Nanobody substitutions against a Lactuca cupin domain protein

The surface this nanobody covered was built mostly from β-strands, with aromatic and other nonpolar side chains lying beside a cluster of acidic ones. It belongs to the (S)-ureidoglycine aminohydrolase cupin domain-containing protein from Lactuca, and the sequence used may represent just one domain. Every structure and binding outcome here came from prediction, and nothing was measured.

Target sequence: MASLIISPPLISSSKRTKPEFKTSHSSTHGGGMIISMQRPLEEIYSIRVEKNVSKERLSELGVSKWSTWKTGKCNVPWDWHVDQLVYIEEGEVRVVPEGSERHMSFVAGDLVRYPKWFEADLWFNGYYQERYSFRAYGDD

Starting nanobody (VHH, 113 residues): QVQLQESGGGLVQAGGSLRLSCAASGNTFSYFTMGWYRQAPGKEREFVAAITWSGRTSYADSVKGRFTISRDNAKNTVYLQMNSLKPEDTAVYYCASLQFNYWGQGTQVTVSS

Predicted starting complex, target first:
């Protein structure tokens, strides 16, 4: 499927996903559940996520004064050379870590911290808007 | 603060080539993901290509196979090699730092038929 490349304004892009995914189908001893033995990507890549963040929390962080970033449907590669705290106001981002075939999905209401040195392909399937603040390591 | 300065634009015949450069001054981290955008008269600015600091790339479908983005991190410079140019590539080309939303002033590329 074609993807929109990040641009102000809208641009189409091609999707590319690296094959590299290891999937474990190990036996489980849980109560008959269909359980994936894969670690969450957030754990592997040290991505910190708070879901459905309260207005009080946003006020404490000062999110209303953060920079705004927005896009339409697109696919763009990204690397972080500084920690970035992101509050998603609208839409969804699918985050495919470099070298992985799995993705994380973050949606409106999520507060996400991307660590320095993280690399990923970002996929947006429609309109997306976030607030962001760059953080020195250890600032929060 | 970061300033982005494009160069290398000009007039070229269809089928020809140009190489654009974008020199960044200031903080070297301000252009981690760099991109090229273009805007033709009366049209919206559109994405052309992007490159991460580590060298991973993405291209608009309209330029794939003809344009190549590259960077020299030691020189804080991003390049756009444009081959097999078409009249439809005529536009002002802008260099951008996507992560910090910084833009250059633009360089004109005109492709004559």
């Amino acid at each position: 499927m074609a993807s929109l490349i990040i641009s102000p304004p809208l641009i189409s892009s091609s999707k590319r996903t690296k094959p590299e995914f290891k999937t474990s189908h190990s036996s489980t001893h849980g109560g008959g559940m269909i359980i994936s033995m894969q670690r969450p990507l957030e754990e592997i890549y040290s991505i910190r996520v708070e879901k459905n963040v309260s207005k009080e929390r946003l006020s404490e962080l000062g999110v209303s004064k953060w920079s705004t970033w927005k896009t339409g449907k697109c696919n763009v590669p990204w690397d972080w050379h500084v920690d970035q705290l992101v509050y998603i106001e609208e839409g969804e981002v699918r985050v495919v870590p470099e070298g992985s075939e799995r993705h994380m999905s973050f949606v409106a209401g999520d507060l996400v911290r991307y660590p320095k040195w993280f690399e990923a392909d970002l996929w947006f399937n429609g309109y997306y808007q976030e607030r962001y603040s760059f953080r020195a390591y250890g600032d929060d | 603060q970061v300033q982005l300065q494009e160069s290398g634009g000009g007039l070229v015949q269809a089928g020809g080539s140009l190489r654009l450069s974008c020199a960044a001054s200031g903080n070297t981290f301000s252009y981690f993901t760099m991109g090229w955008y273009r805007q033709a008269p009366g049209k919206e600015r559109e994405f052309v290509a992007a490159i991460t600091w580590s060298g991973r790339t993405s291209y608009a479908d309209s330029v794939k196979g003809r344009f190549t983005i590259s960077r020299d991190n030691a020189k804080n410079t991003v390049y756009l090699q444009m081959n097999s140019l078409k009249p439809e590539d005529t536009a002002v080309y802008y260099c951008a730092s996507l992560q910090f939303n910084y833009w250059g002033q633009g360089t004109q590329v005109t492709v004559s038929s």

Residues are numbered sequentially along each chain, not by an antibody scheme. In the starting model, the nanobody's CDR2 lay across the target's Pro77, Trp78 and Asp79, while CDR3 met Trp78 and Phe134, and CDR1 reached His81. Each design made one substitution in the baseline, meaning the best design up to that point, and was compared with it.

The first design was Arg56Ser, in CDR2. The arginine had rested against the target's Pro77 and Glu98, donated hydrogen bonds to the backbone of Trp78 and Ala120, and formed salt bridges with Glu98, Glu119 and Asp121. The variant was predicted to be less able to bind, and the baseline stood. Serine only grazed Pro77 and Glu98. It is short and neutral, so it probably could neither reach the backbone carbonyls nor offset the surrounding negative charge.

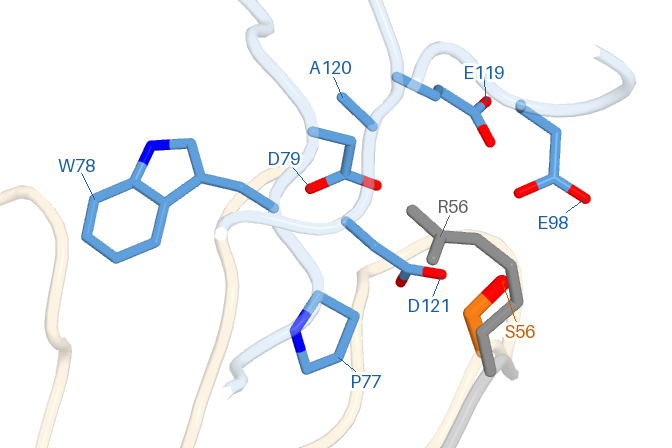
Arg56Ser near target Pro77, Trp78, Asp79, Glu98, Glu119, Ala120 and Asp121, with the old side chain in gray, the new one in orange and target residues in blue. Dashes in these pictures mark polar contacts in a single prediction; only those that persist from model to model count as bonds in the text.

Next came Trp53Asn, also in CDR2. The tryptophan had leaned on the target's His81, and its backbone had hydrogen-bonded to Asp79. Computed affinity showed no real departure from the baseline, and the substitution was not kept. Asparagine made only glancing contact with Asp79 and His81, and the nanobody repositioned. Its framework Phe47 moved from target Ile11 to Val76, its Ser54 lost a hydrogen bond to Glu119, and its Arg56 gained a salt bridge with Asp79. The gains and losses may have roughly cancelled.

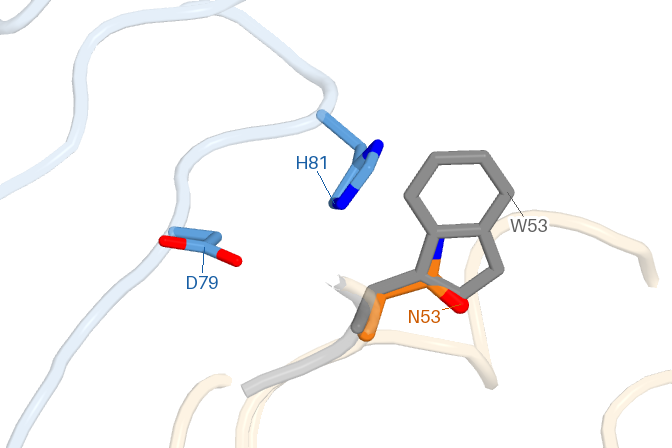
Trp53Asn beside target Asp79 and His81.

Arg56Tyr put an aromatic ring in place of the arginine that bridged the target's Glu98, Glu119 and Asp121. This variant was expected to lose affinity and was set aside. No reliable binding arrangement emerged, so there were no new contacts to interpret. Tyrosine has length and can donate a hydrogen bond, but it lacks the positive charge that this acidic patch seemed to need.

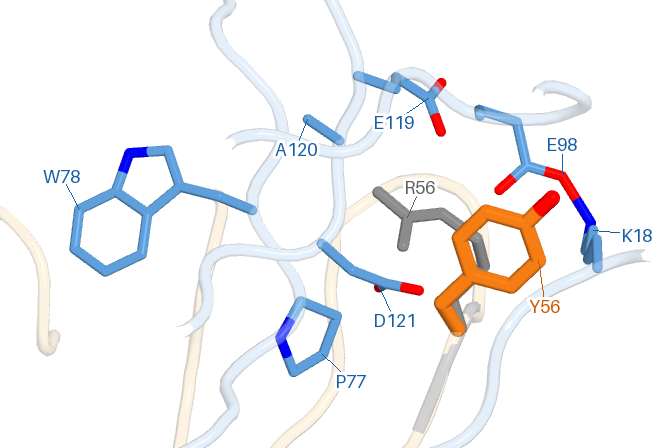
Arg56Tyr laid onto the earlier design's pose, with target Lys18, Pro77, Trp78, Glu98, Glu119, Ala120 and Asp121.

Arg56Gly removed that side chain altogether, along with the guanidinium that had engaged the target's carboxylates and the backbone of Trp78 and Ala120. In the predictions it tended to worsen binding, so the arginine stayed. Again the complex could not be modelled with confidence. Glycine may have loosened the loop, but loss of the arginine's charge and hydrogen bonds was the simplest explanation common to serine, tyrosine and glycine.

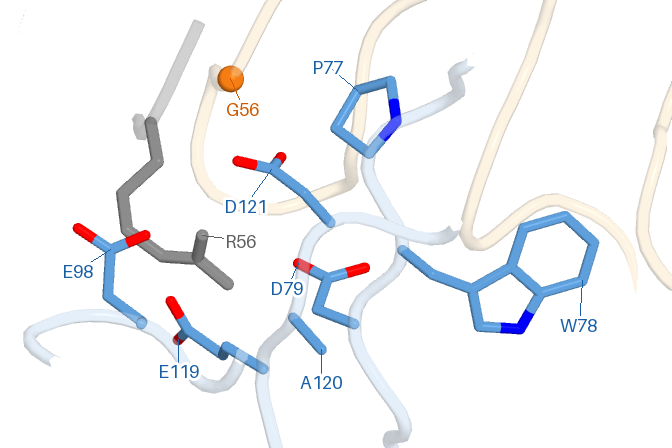
Arg56Gly with target Pro77, Trp78, Asp79, Glu98, Glu119, Ala120 and Asp121.

Thr52Pro changed a CDR2 residue that had sat against the target's Pro77, Trp78 and Asp79. The models suggested a nanobody less able to bind, and the starting sequence remained the baseline. The variant had no trustworthy placement on the target. Proline lacks both threonine's hydroxyl and a backbone NH, and its ring restricts the main chain, any of which could have upset a close fit against this strand.

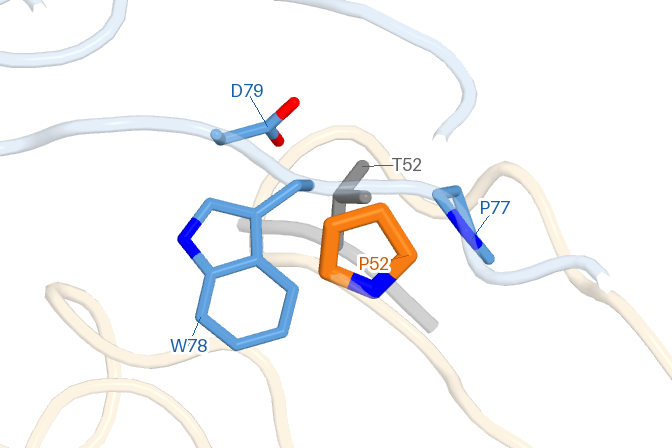
Thr52Pro beside target Pro77, Trp78 and Asp79.

Thr33Ile, in CDR1, replaced a threonine that had only brushed the target's Pro77, Trp78 and Asp79. Predicted affinity improved by a large margin, and this design became the baseline. Isoleucine settled against Trp78. It keeps threonine's β-branching but is larger and wholly nonpolar, so it plausibly filled space beside the indole ring. Other contacts changed too. The nanobody's Phe47 left target Ile11 for Cys74 and Val76, and its Thr52 gained a hydrogen bond to Asp79, while the backbone of its Trp53 and Ser54 stopped bonding to that aspartate. The benefit may have come partly from this wider rearrangement.

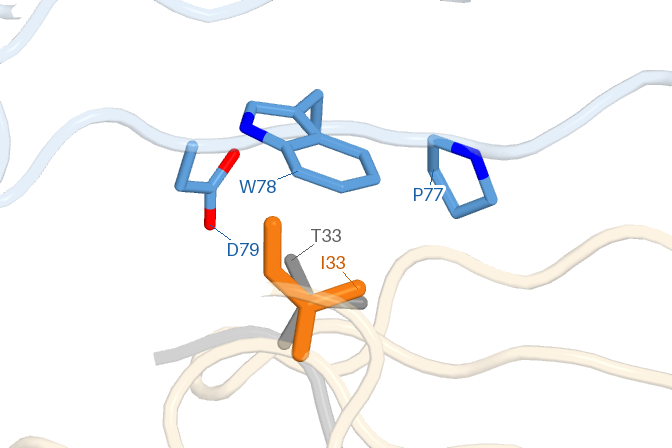
Thr33Ile beside target Pro77, Trp78 and Asp79.

With Ile33 in place, the next design was Leu98Lys, in CDR3. The leucine had nestled against the target's Val76 and Trp78, with a backbone hydrogen bond to Trp69. The variant was expected to lose a great deal of affinity and was dropped. Its position on the target was too uncertain to read contacts from. A likely reason was that lysine brought a charge, which is costly to strip of water, into a spot suited to a branched hydrocarbon.

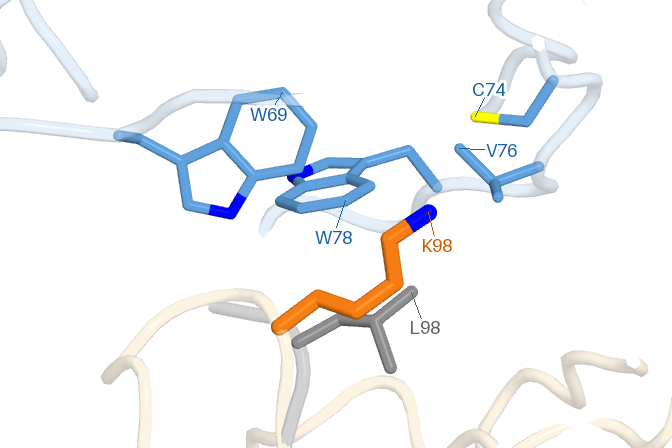
Leu98Lys laid onto the earlier design's pose, with target Trp69, Cys74, Val76 and Trp78.

Gln99Asn shortened the neighbouring CDR3 side chain by one methylene. The glutamine had lain against the target's Trp78 and hydrogen-bonded to His81, while its backbone bonded to Tyr132. The change tended to improve binding in the predictions, and it joined Ile33 in the baseline. The nanobody shifted, and asparagine kept the Trp78 contact without either hydrogen bond. The shorter amide may have allowed a better overall fit, but the contacts themselves did not explain the gain.

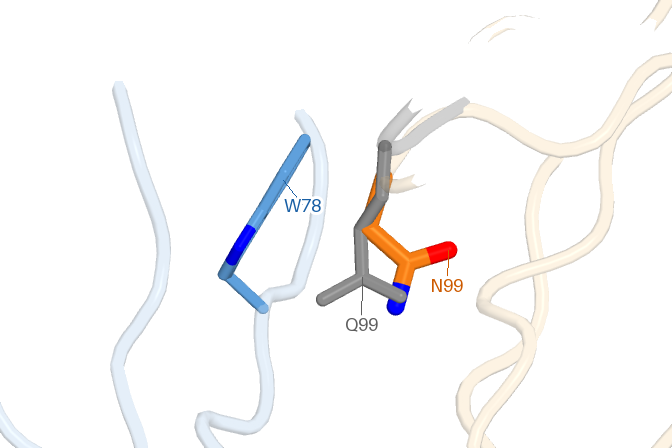
Gln99Asn beside target Trp78, with the old binder laid onto the new pose.

Leu98Asp returned to the CDR3 leucine, which still contacted the target's Val76 and Trp78 and bonded through its backbone to Trp69. This design was predicted to be far less able to bind, so the leucine was retained. No dependable model of the complex resulted. Since charges of both signs had now fared badly, the trouble probably lay in losing nonpolar packing and burying a charge of any kind.

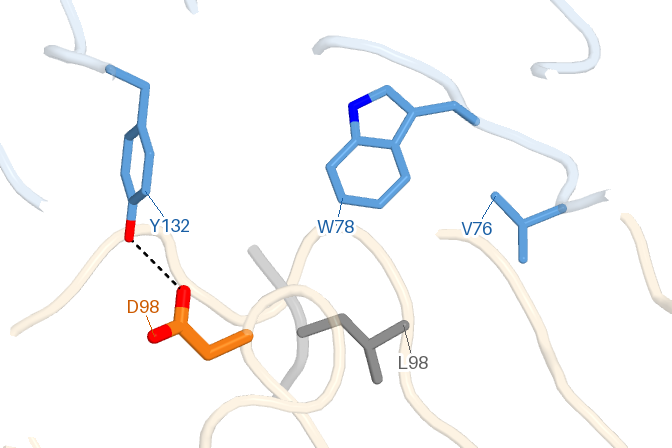
Leu98Asp with target Val76, Trp78 and Tyr132.

Thr52Phe replaced the CDR2 threonine, which by then hydrogen-bonded to the target's Asp79 as well as fitting against Pro77, Trp78 and Asp79. Computed affinity declined steeply, and the baseline was unchanged. The variant could not be placed with any certainty. A phenyl ring was probably too bulky here and, like proline, offered no hydroxyl. Together the two results suggested a snug site suited to a small polar residue.

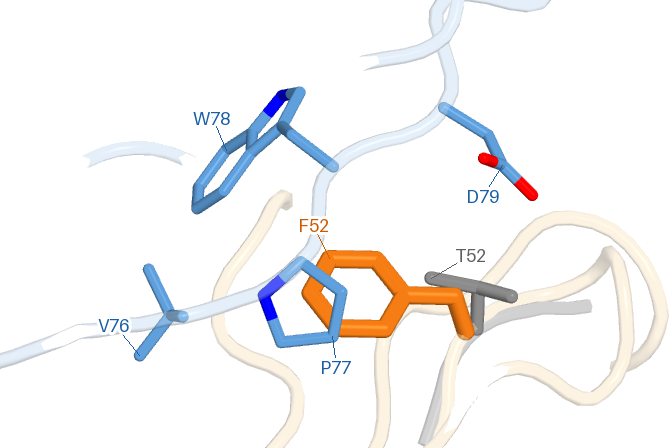
Thr52Phe laid onto the earlier design's pose, with target Val76, Pro77, Trp78 and Asp79.

Tyr31Trp enlarged a CDR1 aromatic that had rested on the target's His81. The variant was predicted to lose affinity and was not carried forward. Tryptophan found no consistent partner on the target, and the nanobody moved so that its Phe32 met Asp79 and His81. The larger ring may not have fitted where tyrosine did, and the contacts made by Phe32 apparently did not compensate.

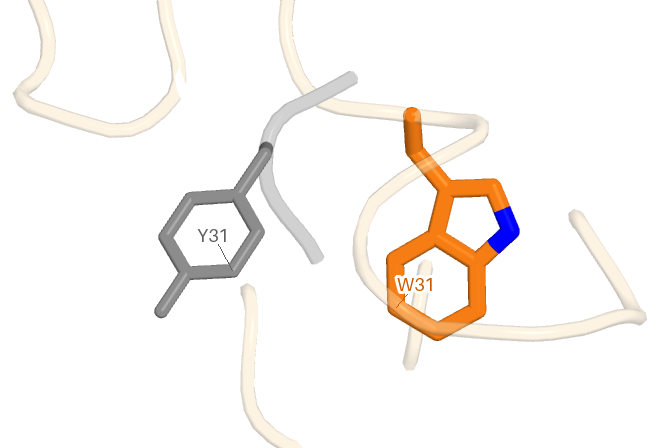
Tyr31Trp with the old binder laid onto the new pose, where no target residue is close enough to be drawn.

Asn101Ala trimmed a CDR3 residue that had made only light contact with the target's Thr68. In the models it tended to weaken binding, so the asparagine stayed. The nanobody sat differently, with alanine just brushing target Leu4. Such marginal contacts did not account for the result, though the amide may have helped to hold CDR3 in shape.

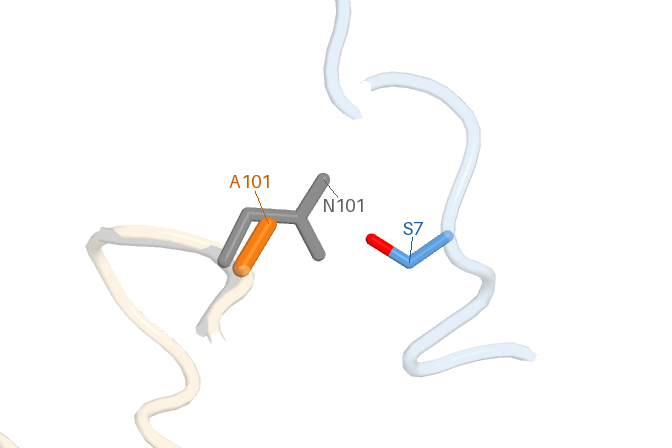
Asn101Ala with target Ser7, the old binder laid onto the new pose.

Ser54Arg, in CDR2, replaced a serine that had hydrogen-bonded to the target's Asp79. The variant was predicted to be better able to bind, and it became the baseline, keeping Ile33 and Asn99. The arginine extended along Asp79 and Glu119 and formed a salt bridge with Glu119. A long, positively charged side chain probably suited this spot because it could reach further into the acidic patch already engaged by the nanobody's Arg56.

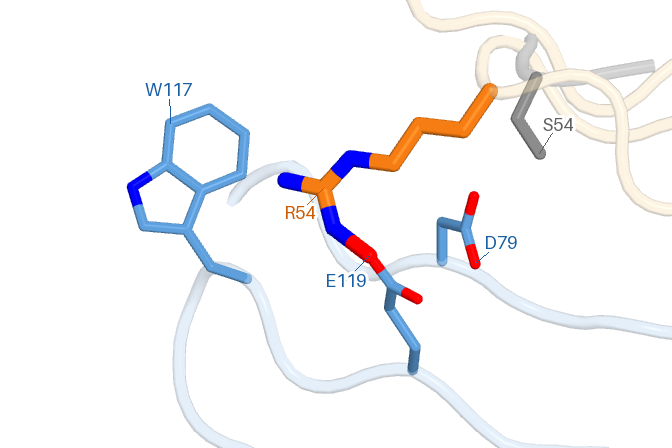
Ser54Arg with target Asp79, Trp117 and Glu119.

Trp53Ser removed the CDR2 indole, which in this baseline lay against the target's Asp79 and Trp117. Predicted affinity declined, and the tryptophan was kept. Serine hydrogen-bonded to His81, but the nanobody moved, separating its Tyr31 from target Trp117, its Arg54 from close packing with Asp79, and its Phe100 from His81. Asparagine had been tolerated here in the starting design, so the ring may have mattered more once it lay against Trp117. Because both the replacement and the background differed, that reading remained tentative.

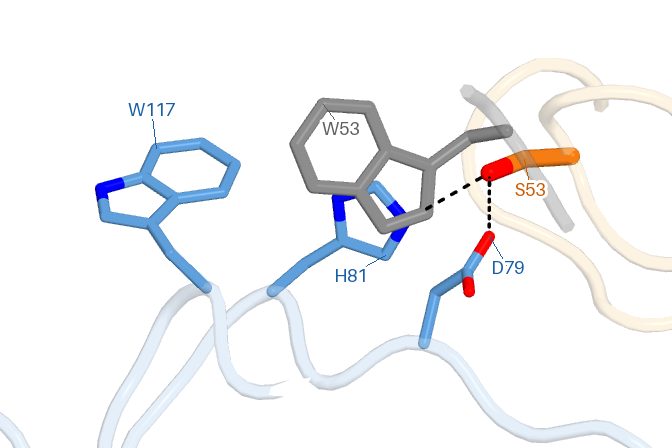
Trp53Ser with target Asp79, His81 and Trp117.

Arg56Phe replaced an arginine that now formed salt bridges with the target's Asp79, Glu98 and Asp121, while still contacting Pro77 and the backbone of Trp78 and Ala120. The variant was expected to lose much of its affinity and was discarded. Phenylalanine only skimmed Pro77, Glu98 and Glu119. The nanobody slid, and its Ser58 picked up a hydrogen bond to target Asn75 and contact with Pro77. Those gains seemed poor compensation for the lost charge and hydrogen bonds, even with Arg54 present.

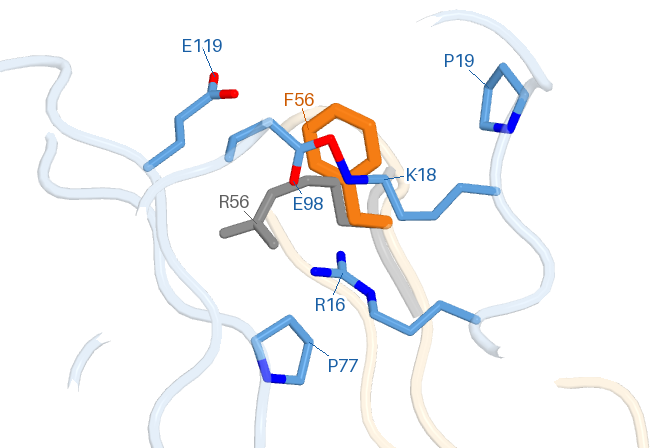
Arg56Phe with target Arg16, Lys18, Pro19, Pro77, Glu98 and Glu119, the old binder laid onto the new pose.

The best design overall carried Thr33Ile, Gln99Asn and Ser54Arg. It was predicted to bind far better than the starting nanobody, and its interface was modelled with confidence.

Final nanobody: QVQLQESGGGLVQAGGSLRLSCAASGNTFSYFIMGWYRQAPGKEREFVAAITWRGRTSYADSVKGRFTISRDNAKNTVYLQMNSLKPEDTAVYYCASLNFNYWGQGTQVTVSS

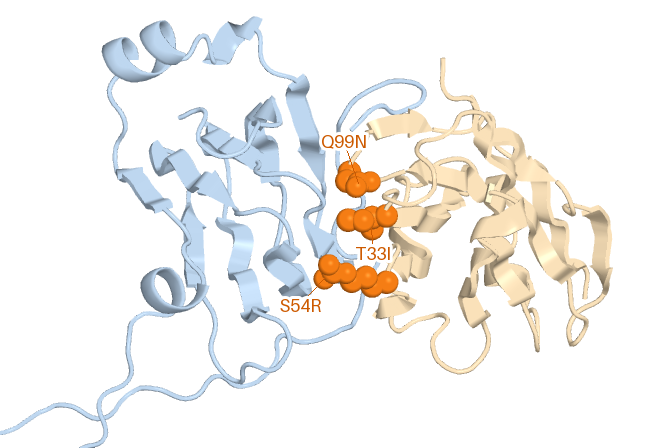
The whole final complex, with the target in pale blue, the binder in pale orange and the side chains that differ from the start as orange spheres.

Taken together, the predictions favored nonpolar packing along the target strand from Cys74 to Trp78. The nanobody's Ile33 and Leu98 supplied it at Trp78, where Asn99 was also preferred to glutamine for unclear reasons. Its Phe47 covered target Cys74 and Val76 and its Phe100 covered His81 and Phe134, although neither was varied. At the target's acidic patch of Asp79, Glu98, Glu119 and Asp121, the models favored long, positively charged side chains, with Arg56 outperforming every replacement tried and Arg54 adding to it. They also favored the small, hydrogen-bonding Thr52 beside target Asp79, the aromatic Tyr31 and Trp53 near target Trp117, and Asn101, which in the final model bonded to the backbone of target Thr68.

On the nanobody, the predictions argued most strongly against a charge at position 98, bulk at 52 and a neutral residue at 56. They also disfavored proline at 52, tryptophan at 31, alanine at 101 and, in the final background, serine at 53.